# Mutating a minibinder against an efflux RND transporter permease subunit

The target is an efflux RND transporter permease subunit from Gammaproteobacteria.

Target sequence: VQVNAIAPALTPVEIEKQVTVLVERALAGTPGLESLRSFSRNGFAQLTAVFSDKVDVYFARQQVNERLCEVRNTLPPGVEVRL

Starting binder sequence: HSSFKRRLIVIANLVVNKNGEIVGEGQLAARTSDLEEVREMVEELFEENEDFLDFMSEEERKETAEEFIEEAEEFLEELEEAEQ

Predicted starting complex, target first:
Amino acid sequence: VQVNAIAPALTPVEIEKQVTVLVERALAGTPGLESLRSFSRNGFAQLTAVFSDKVDVYFARQQVNERLCEVRNTLPPGVEVRL
Amino acid sequence: HSSFKRRLIVIANLVVNKNGEIVGEGQLAARTSDLEEVREMVEELFEENEDFLDFMSEEERKETAEEFIEEAEEFLEELEEAEQ
């Protein structure tokens, strides 16, 4: 018996940490990305993405933007989003 | 150790409210090997989102920004060490 899709109930404090996990997942596998770390505190989440010096700046910016948009679209059920 | 191998660094911030909604965001990118420039990037992103952080005092915002700066600096230092 395996149930791997359980979305645990989150307190408001834990939602911040879950957003960090979603951000990391969305950015994993980005072409040209060498390393990634995120950190969240006090309602603020920060992502530091490291690409080699040879990667095109506009490509990297676009990839980050597109993947962050995916995070917005994957918010937990029951949370209303007004874009 | 205030420098690292030159890399393209993208720093992005998101502001998340109590309901898990993203209410603010910002992004900066730079080719750099200088941790001071990374500090400036983090500081600028915090200033861009300060309207969403007005529930904190100015001192709390500065402390939080410093934590984010230290985390970014530590991350880059760890990457430099791992390449050796």

All structures and binding outcomes here are computed predictions, not measurements.

## The binder's strands and their surroundings

The first design mutates binder glutamate 21 to lysine, and it ranks far lower than its parent, the best design so far (here the starting binder). Glu21 lies in a loop and only grazes the target's Val79, yet with lysine the complex cannot be modelled reliably. So marginal a contact does not explain the result.

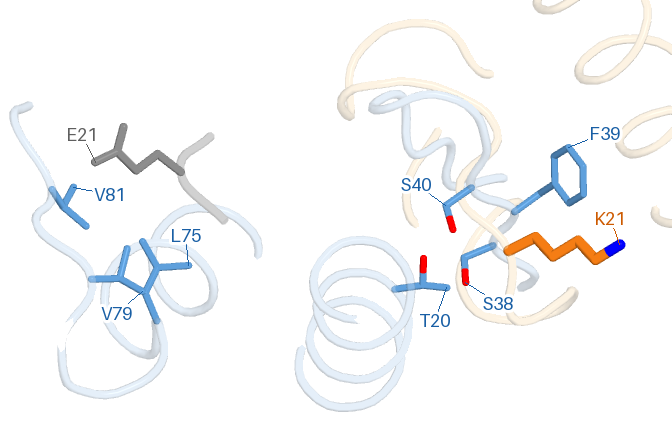
Glutamate 21 to lysine, overlaid on the parent's pose near target Leu75 and Val79, with the old side chain gray, the new one orange and target residues blue. Throughout, dashed lines are the polar contacts of just the one model drawn; the text counts only contacts that most of the models share.

Changing arginine 7 to asparagine, glutamate 21 to isoleucine and glutamate 25 to glutamine is computed to be strongly unfavorable. In the parent, first-strand Arg7 rests on the target's Val50, and second-strand Glu25 forms a salt bridge with its Arg72. The variant has no dependable binding geometry, and the three effects cannot be separated.

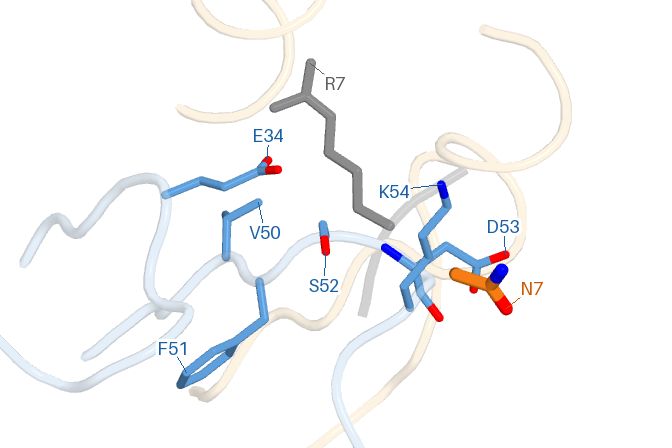
Arginine 7 to asparagine, overlaid on the parent's pose near target Val50 and Asp53.

With glutamine 27 to methionine, alanine 29 to aspartate and alanine 72 to aspartate, the ranking is essentially unchanged. On the second strand, Met27 keeps glutamine's packing against target Arg61 and Val64 but loses its hydrogen bond to Asn65, while Asp29 gains a salt bridge to Arg61. In the second helix, Asp72 hydrogen-bonds to target Gln46 and Thr48. The cost of stripping water from the new charges may offset these bonds.

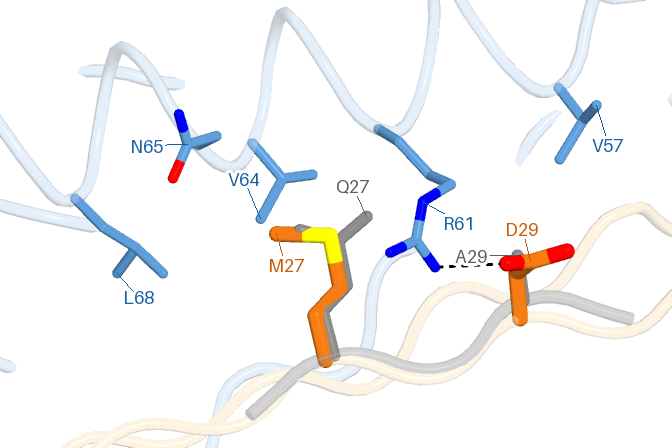
Glutamine 27 to methionine and alanine 29 to aspartate, with target Val57, Arg61, Val64 and Asn65.

The next design combines glutamate 21 to tyrosine, phenylalanine 75 to glutamate and leucine 76 to alanine, and the modelled interface deteriorates sharply. No trustworthy complex emerges. The parent's Phe75, in the second helix, lies across target Ser35, Leu36, Arg37, Thr48 and Val50, while Leu76 just brushes Val50. A carboxylate is a poor substitute for a broad aromatic ring, although either accompanying mutation could also be responsible.

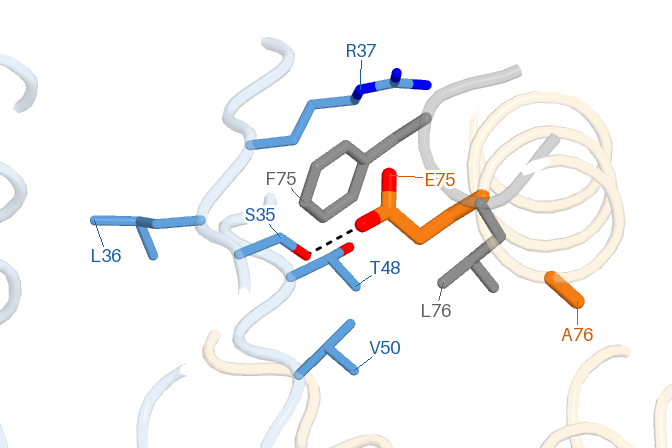
Phenylalanine 75 to glutamate and leucine 76 to alanine, with target Ser35, Arg37, Thr48 and Val50.

Mutating leucine 8 to proline, valine 16 to alanine and asparagine 49 to glutamate gives a design that ranks much lower. Its placement on the target is uncertain. In the parent, Leu8 and Val16 pair through their backbones with target Phe51 and Gly43, respectively, and first-helix Asn49 touches target Phe44. Proline lacks an amide hydrogen and distorts strands, so disrupted pairing is a plausible, though not isolated, cause.

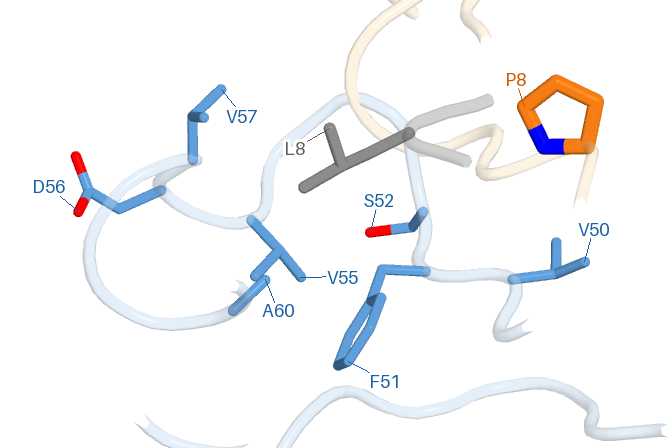
Leucine 8 to proline, overlaid on the parent's pose near target Phe51, Val55 and Val57.

When valine 10 to leucine, phenylalanine 55 to lysine and glutamate 78 to aspartate are combined, the modelled interface deteriorates severely. The parent's Val10 pairs with target Ala49 and packs against Phe51 and Val64. Its loop residue Phe55 touches target Asn42, and its helical Glu78 forms a salt bridge with target Arg37. Crowding by leucine, loss of the ring or aspartate's shorter reach could each matter, but there is no convincing model to inspect.

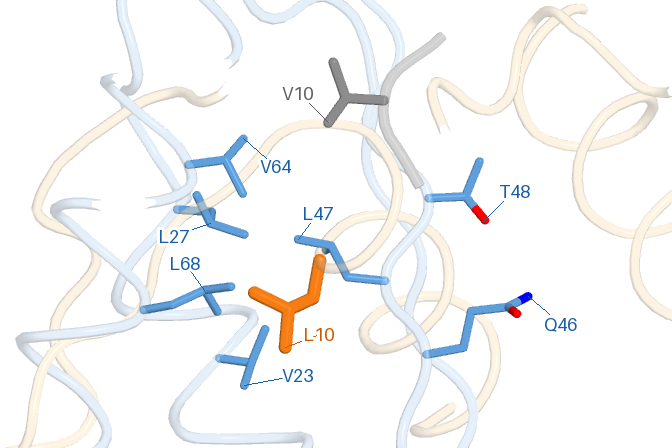
Valine 10 to leucine, overlaid on the parent's pose near target Leu47, Thr48 and Val64.

Glutamate 25 to histidine, made alone, is computed to be neutral. The salt bridge to target Arg72 disappears, and histidine finds no lasting partner. That charge pair appears dispensable, and the starting binder remains the parent.

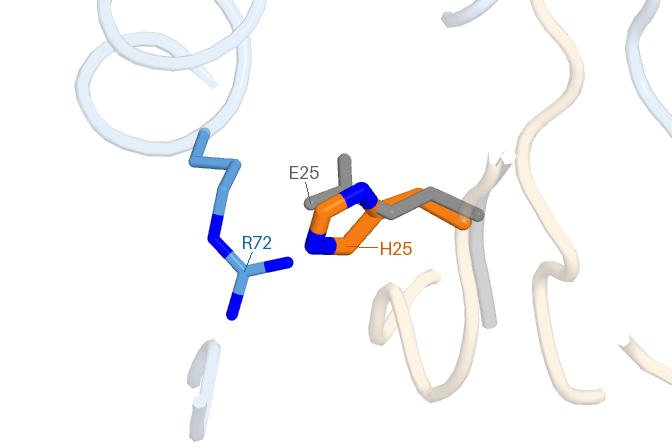
Glutamate 25 to histidine, with target Arg72.

## Around the target's Phe44 and Gln46

Replacing asparagine 13 with leucine improves the modelled interface. Both side chains pack from the first strand against target Phe44 and Gln46, but leucine probably suits the aromatic ring better because it brings no polar amide into the contact. Elsewhere, binder Phe68 gains a hydrogen bond with Gln46 involving the backbone, while binder Val42 and Asn49 lose their contacts. This design becomes the parent.

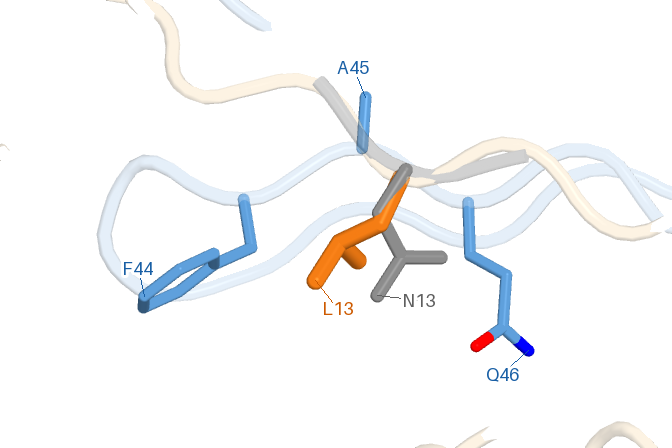
Asparagine 13 to leucine, with target Phe44, Ala45 and Gln46.

The neighboring mutation, leucine 14 to valine, leaves the ranking about level. The shorter side chain gives up target Val23 and Leu68 and packs against Ala45, keeping the backbone hydrogen bond to that residue. Valine's preference for strands may compensate for its smaller reach. The parent is retained.

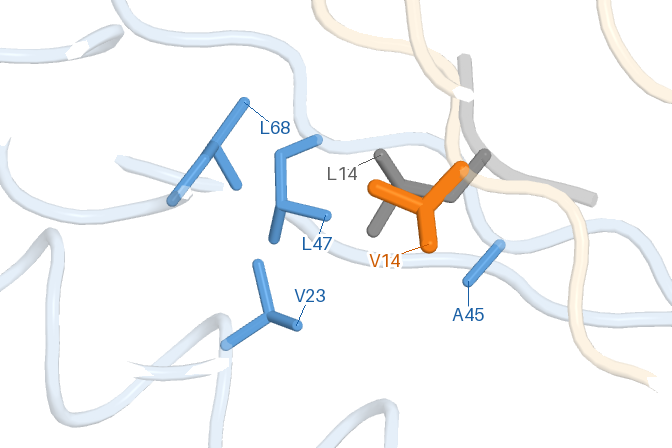
Leucine 14 to valine, with target Val23, Ala45 and Leu68.

Leucine 14 to valine together with valine 16 to isoleucine and phenylalanine 68 to histidine is computed to be favorable. Ile16 keeps the pairing with target Gly43 and the contact with Val19, and also reaches Glu16. In the second helix, His68 loses phenylalanine's packing on target Arg41 and Ala45, but still covers Phe39, Ser40, Phe44 and Gln46 and adds a hydrogen bond to the Phe44 backbone. Since Val14 alone is neutral, the gain probably involves Ile16, His68 or both. All three mutations pass into the new parent.

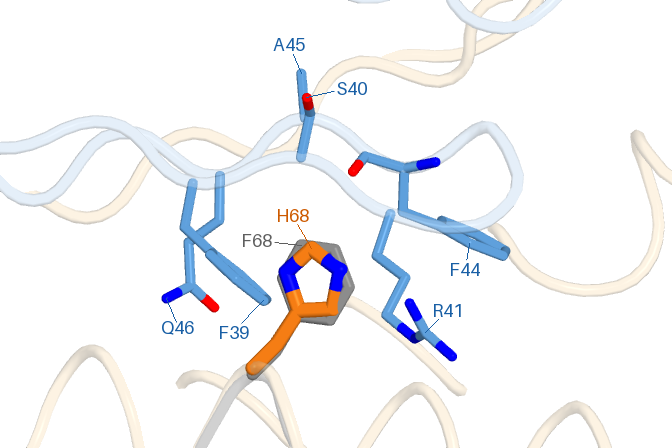
Phenylalanine 68 to histidine, with target Phe39, Ser40, Phe44 and Gln46.

## The second strand and the preceding loop

On this parent, glutamate 25 to histidine ranks neither higher nor lower. Here Glu25 merely grazes target Leu68, whereas histidine packs against it and hydrogen-bonds to Arg72. Histidine is thus neutral both with and without these contacts, which suggests that they contribute little.

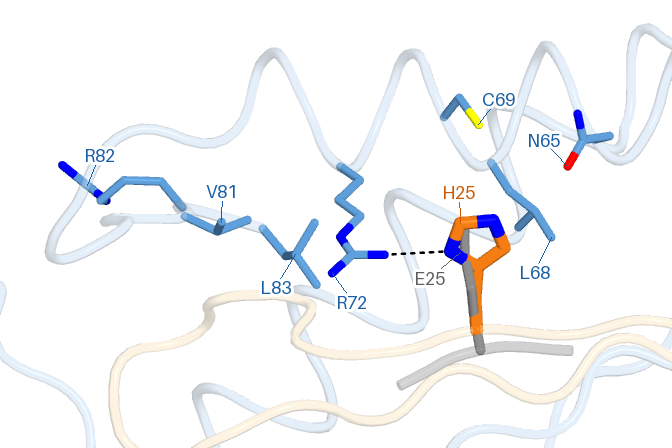
Glutamate 25 to histidine, with target Leu68 and Arg72.

Trimming glutamine 27 to alanine is also computed to be neutral. Side-chain packing on target Arg61 and Val64 is lost, though a hydrogen bond with Arg61 involving the backbone remains. On the first strand, binder Val10, Ile11 and Ala12 gain packing, while binder Arg6 and Ile9 release target Asp53 and Val50. This redistribution may balance the loss.

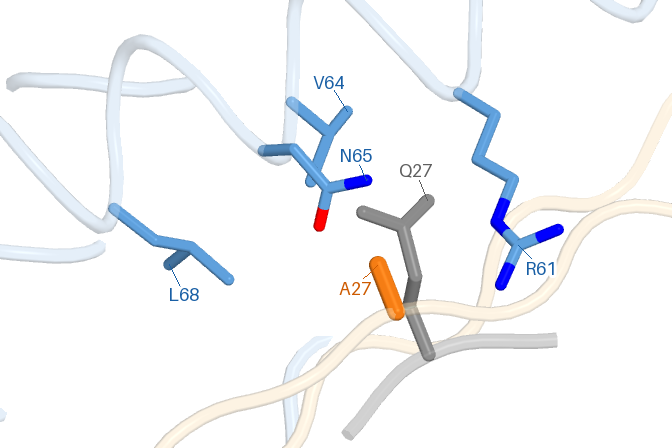
Glutamine 27 to alanine, with target Arg61 and Val64.

With lysine 18 to glutamate, the modelled interface holds steady. Either loop residue packs against target Pro12. Proline offers no charged partner, so the contact probably relies on the aliphatic stem that both side chains share.

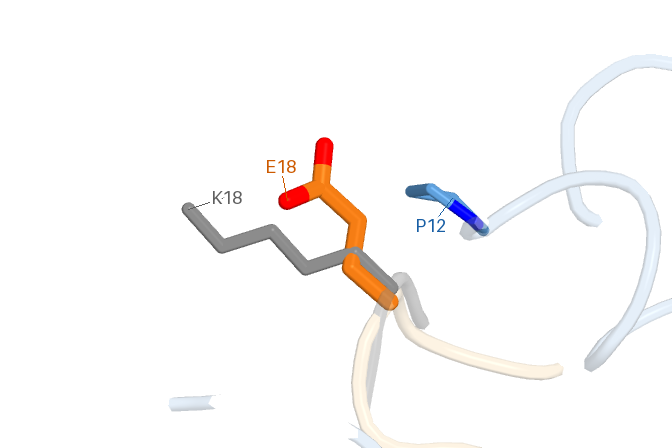
Lysine 18 to glutamate, with target Pro12.

## The second helix and the contacts at target Asp53

Leucine 76 to glutamate is computed to be highly unfavorable. Leucine only skims target Val50, and glutamate makes no persistent contact. Binder Arg6 and Ile9 lose their partners, but they also do so in the neutral Ala27 design, so the contacts do not explain the drop. Leu76 may instead support the binder's own hydrophobic packing, where a charge would be costly.

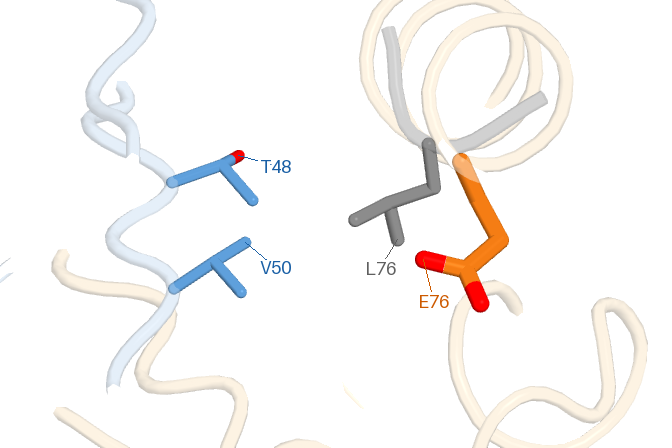
Leucine 76 to glutamate, with target Thr48 and Val50.

Glutamate 67 to alanine ranks about level with the parent. The salt bridge to target Arg41 goes, but alanine still packs against that residue and also touches Phe39. A small, helix-favoring side chain seems sufficient here.

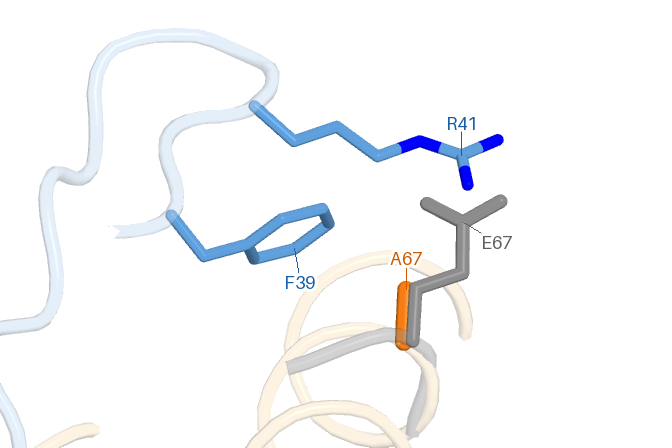
Glutamate 67 to alanine, with target Phe39 and Arg41.

Changing arginine 31 to proline leaves the modelled interface comparable to the parent's. This second-strand position loses its salt bridge to target Asp53 and its hydrogen bonds to the Asp53 and Val55 backbones. Binder Arg6 also releases Asp53, while binder Glu71 gains a salt bridge with target Arg37. The Asp53 contacts seem expendable, or at least replaceable.

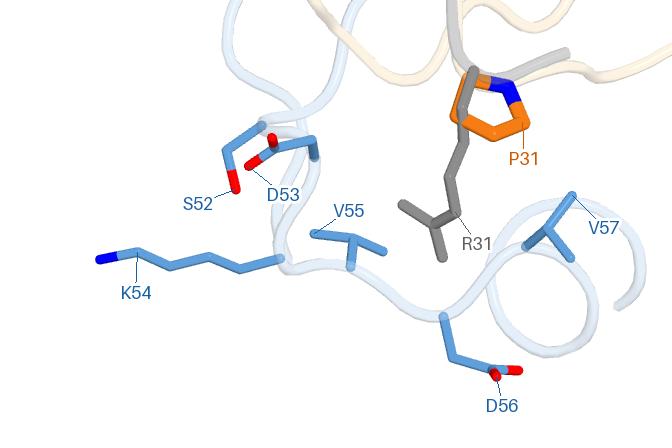
Arginine 31 to proline, with target Asp53 and Val55.

Histidine 68 to glutamate ranks lower. Glutamate stays against target Phe44 and Gln46 but loses Phe39, Ser40 and the hydrogen bond to the Phe44 backbone. Binder Val15 also leaves Phe44, and binder Thr64 loses its hydrogen bond to target Asn42. Phenylalanine and histidine both cover this patch, so a flat ring probably fits it better than a flexible acid.

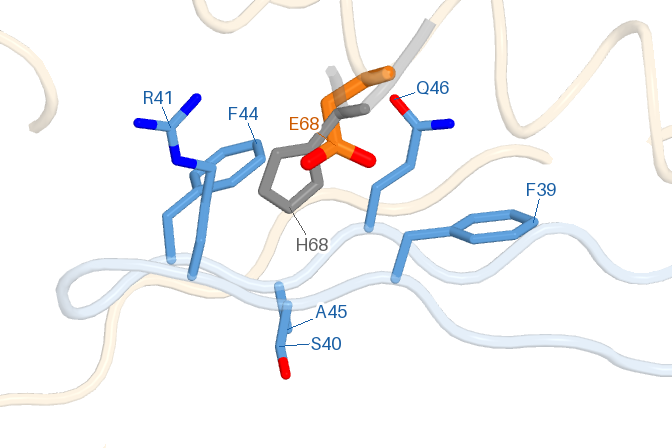
Histidine 68 to glutamate, with target Phe39, Ser40, Phe44 and Gln46.

## The interface as a whole

The best design carries asparagine 13 to leucine, leucine 14 to valine, valine 16 to isoleucine and phenylalanine 68 to histidine. It ranks higher than the starting binder, and its interface is predicted with confidence.

Final binder sequence: HSSFKRRLIVIALVVINKNGEIVGEGQLAARTSDLEEVREMVEELFEENEDFLDFMSEEERKETAEEHIEEAEEFLEELEEAEQ

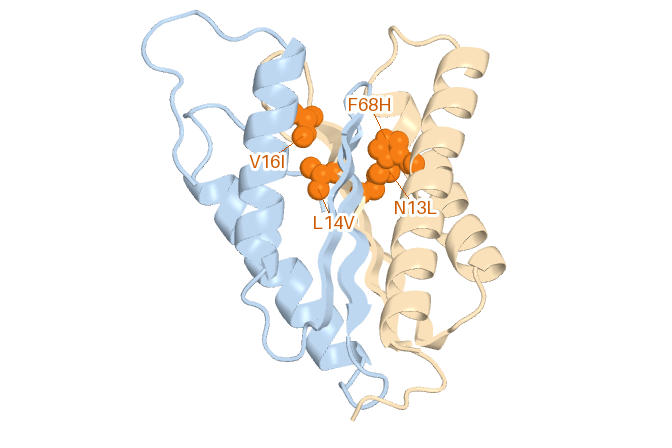
The final complex, with the target pale blue, the binder pale orange and the mutated side chains as orange spheres.

The predictions favor a binder whose first strand pairs with the target from Gly43 to Phe51, through the backbones of binder positions 8, 10, 12, 14 and 16, with aliphatic side chains along it. They favor leucine at 13 against the target's Phe44 and Gln46, and a ring at 68 over its Phe39 and Phe44. The preferred combination has histidine there, able to hydrogen-bond to the backbone, with isoleucine at 16. Binder Phe75 supplies another broad contact, although it is never tested alone.

The side chains at binder positions 18, 25, 27, 31 and 67 appear tolerant, and added polar contacts do not guarantee a predicted gain. The models argue against glutamate at 68 or 76, lysine at 21 and, less directly, proline in the pairing strand. Binder Glu21 and Leu76 are best kept, even though they scarcely meet the target.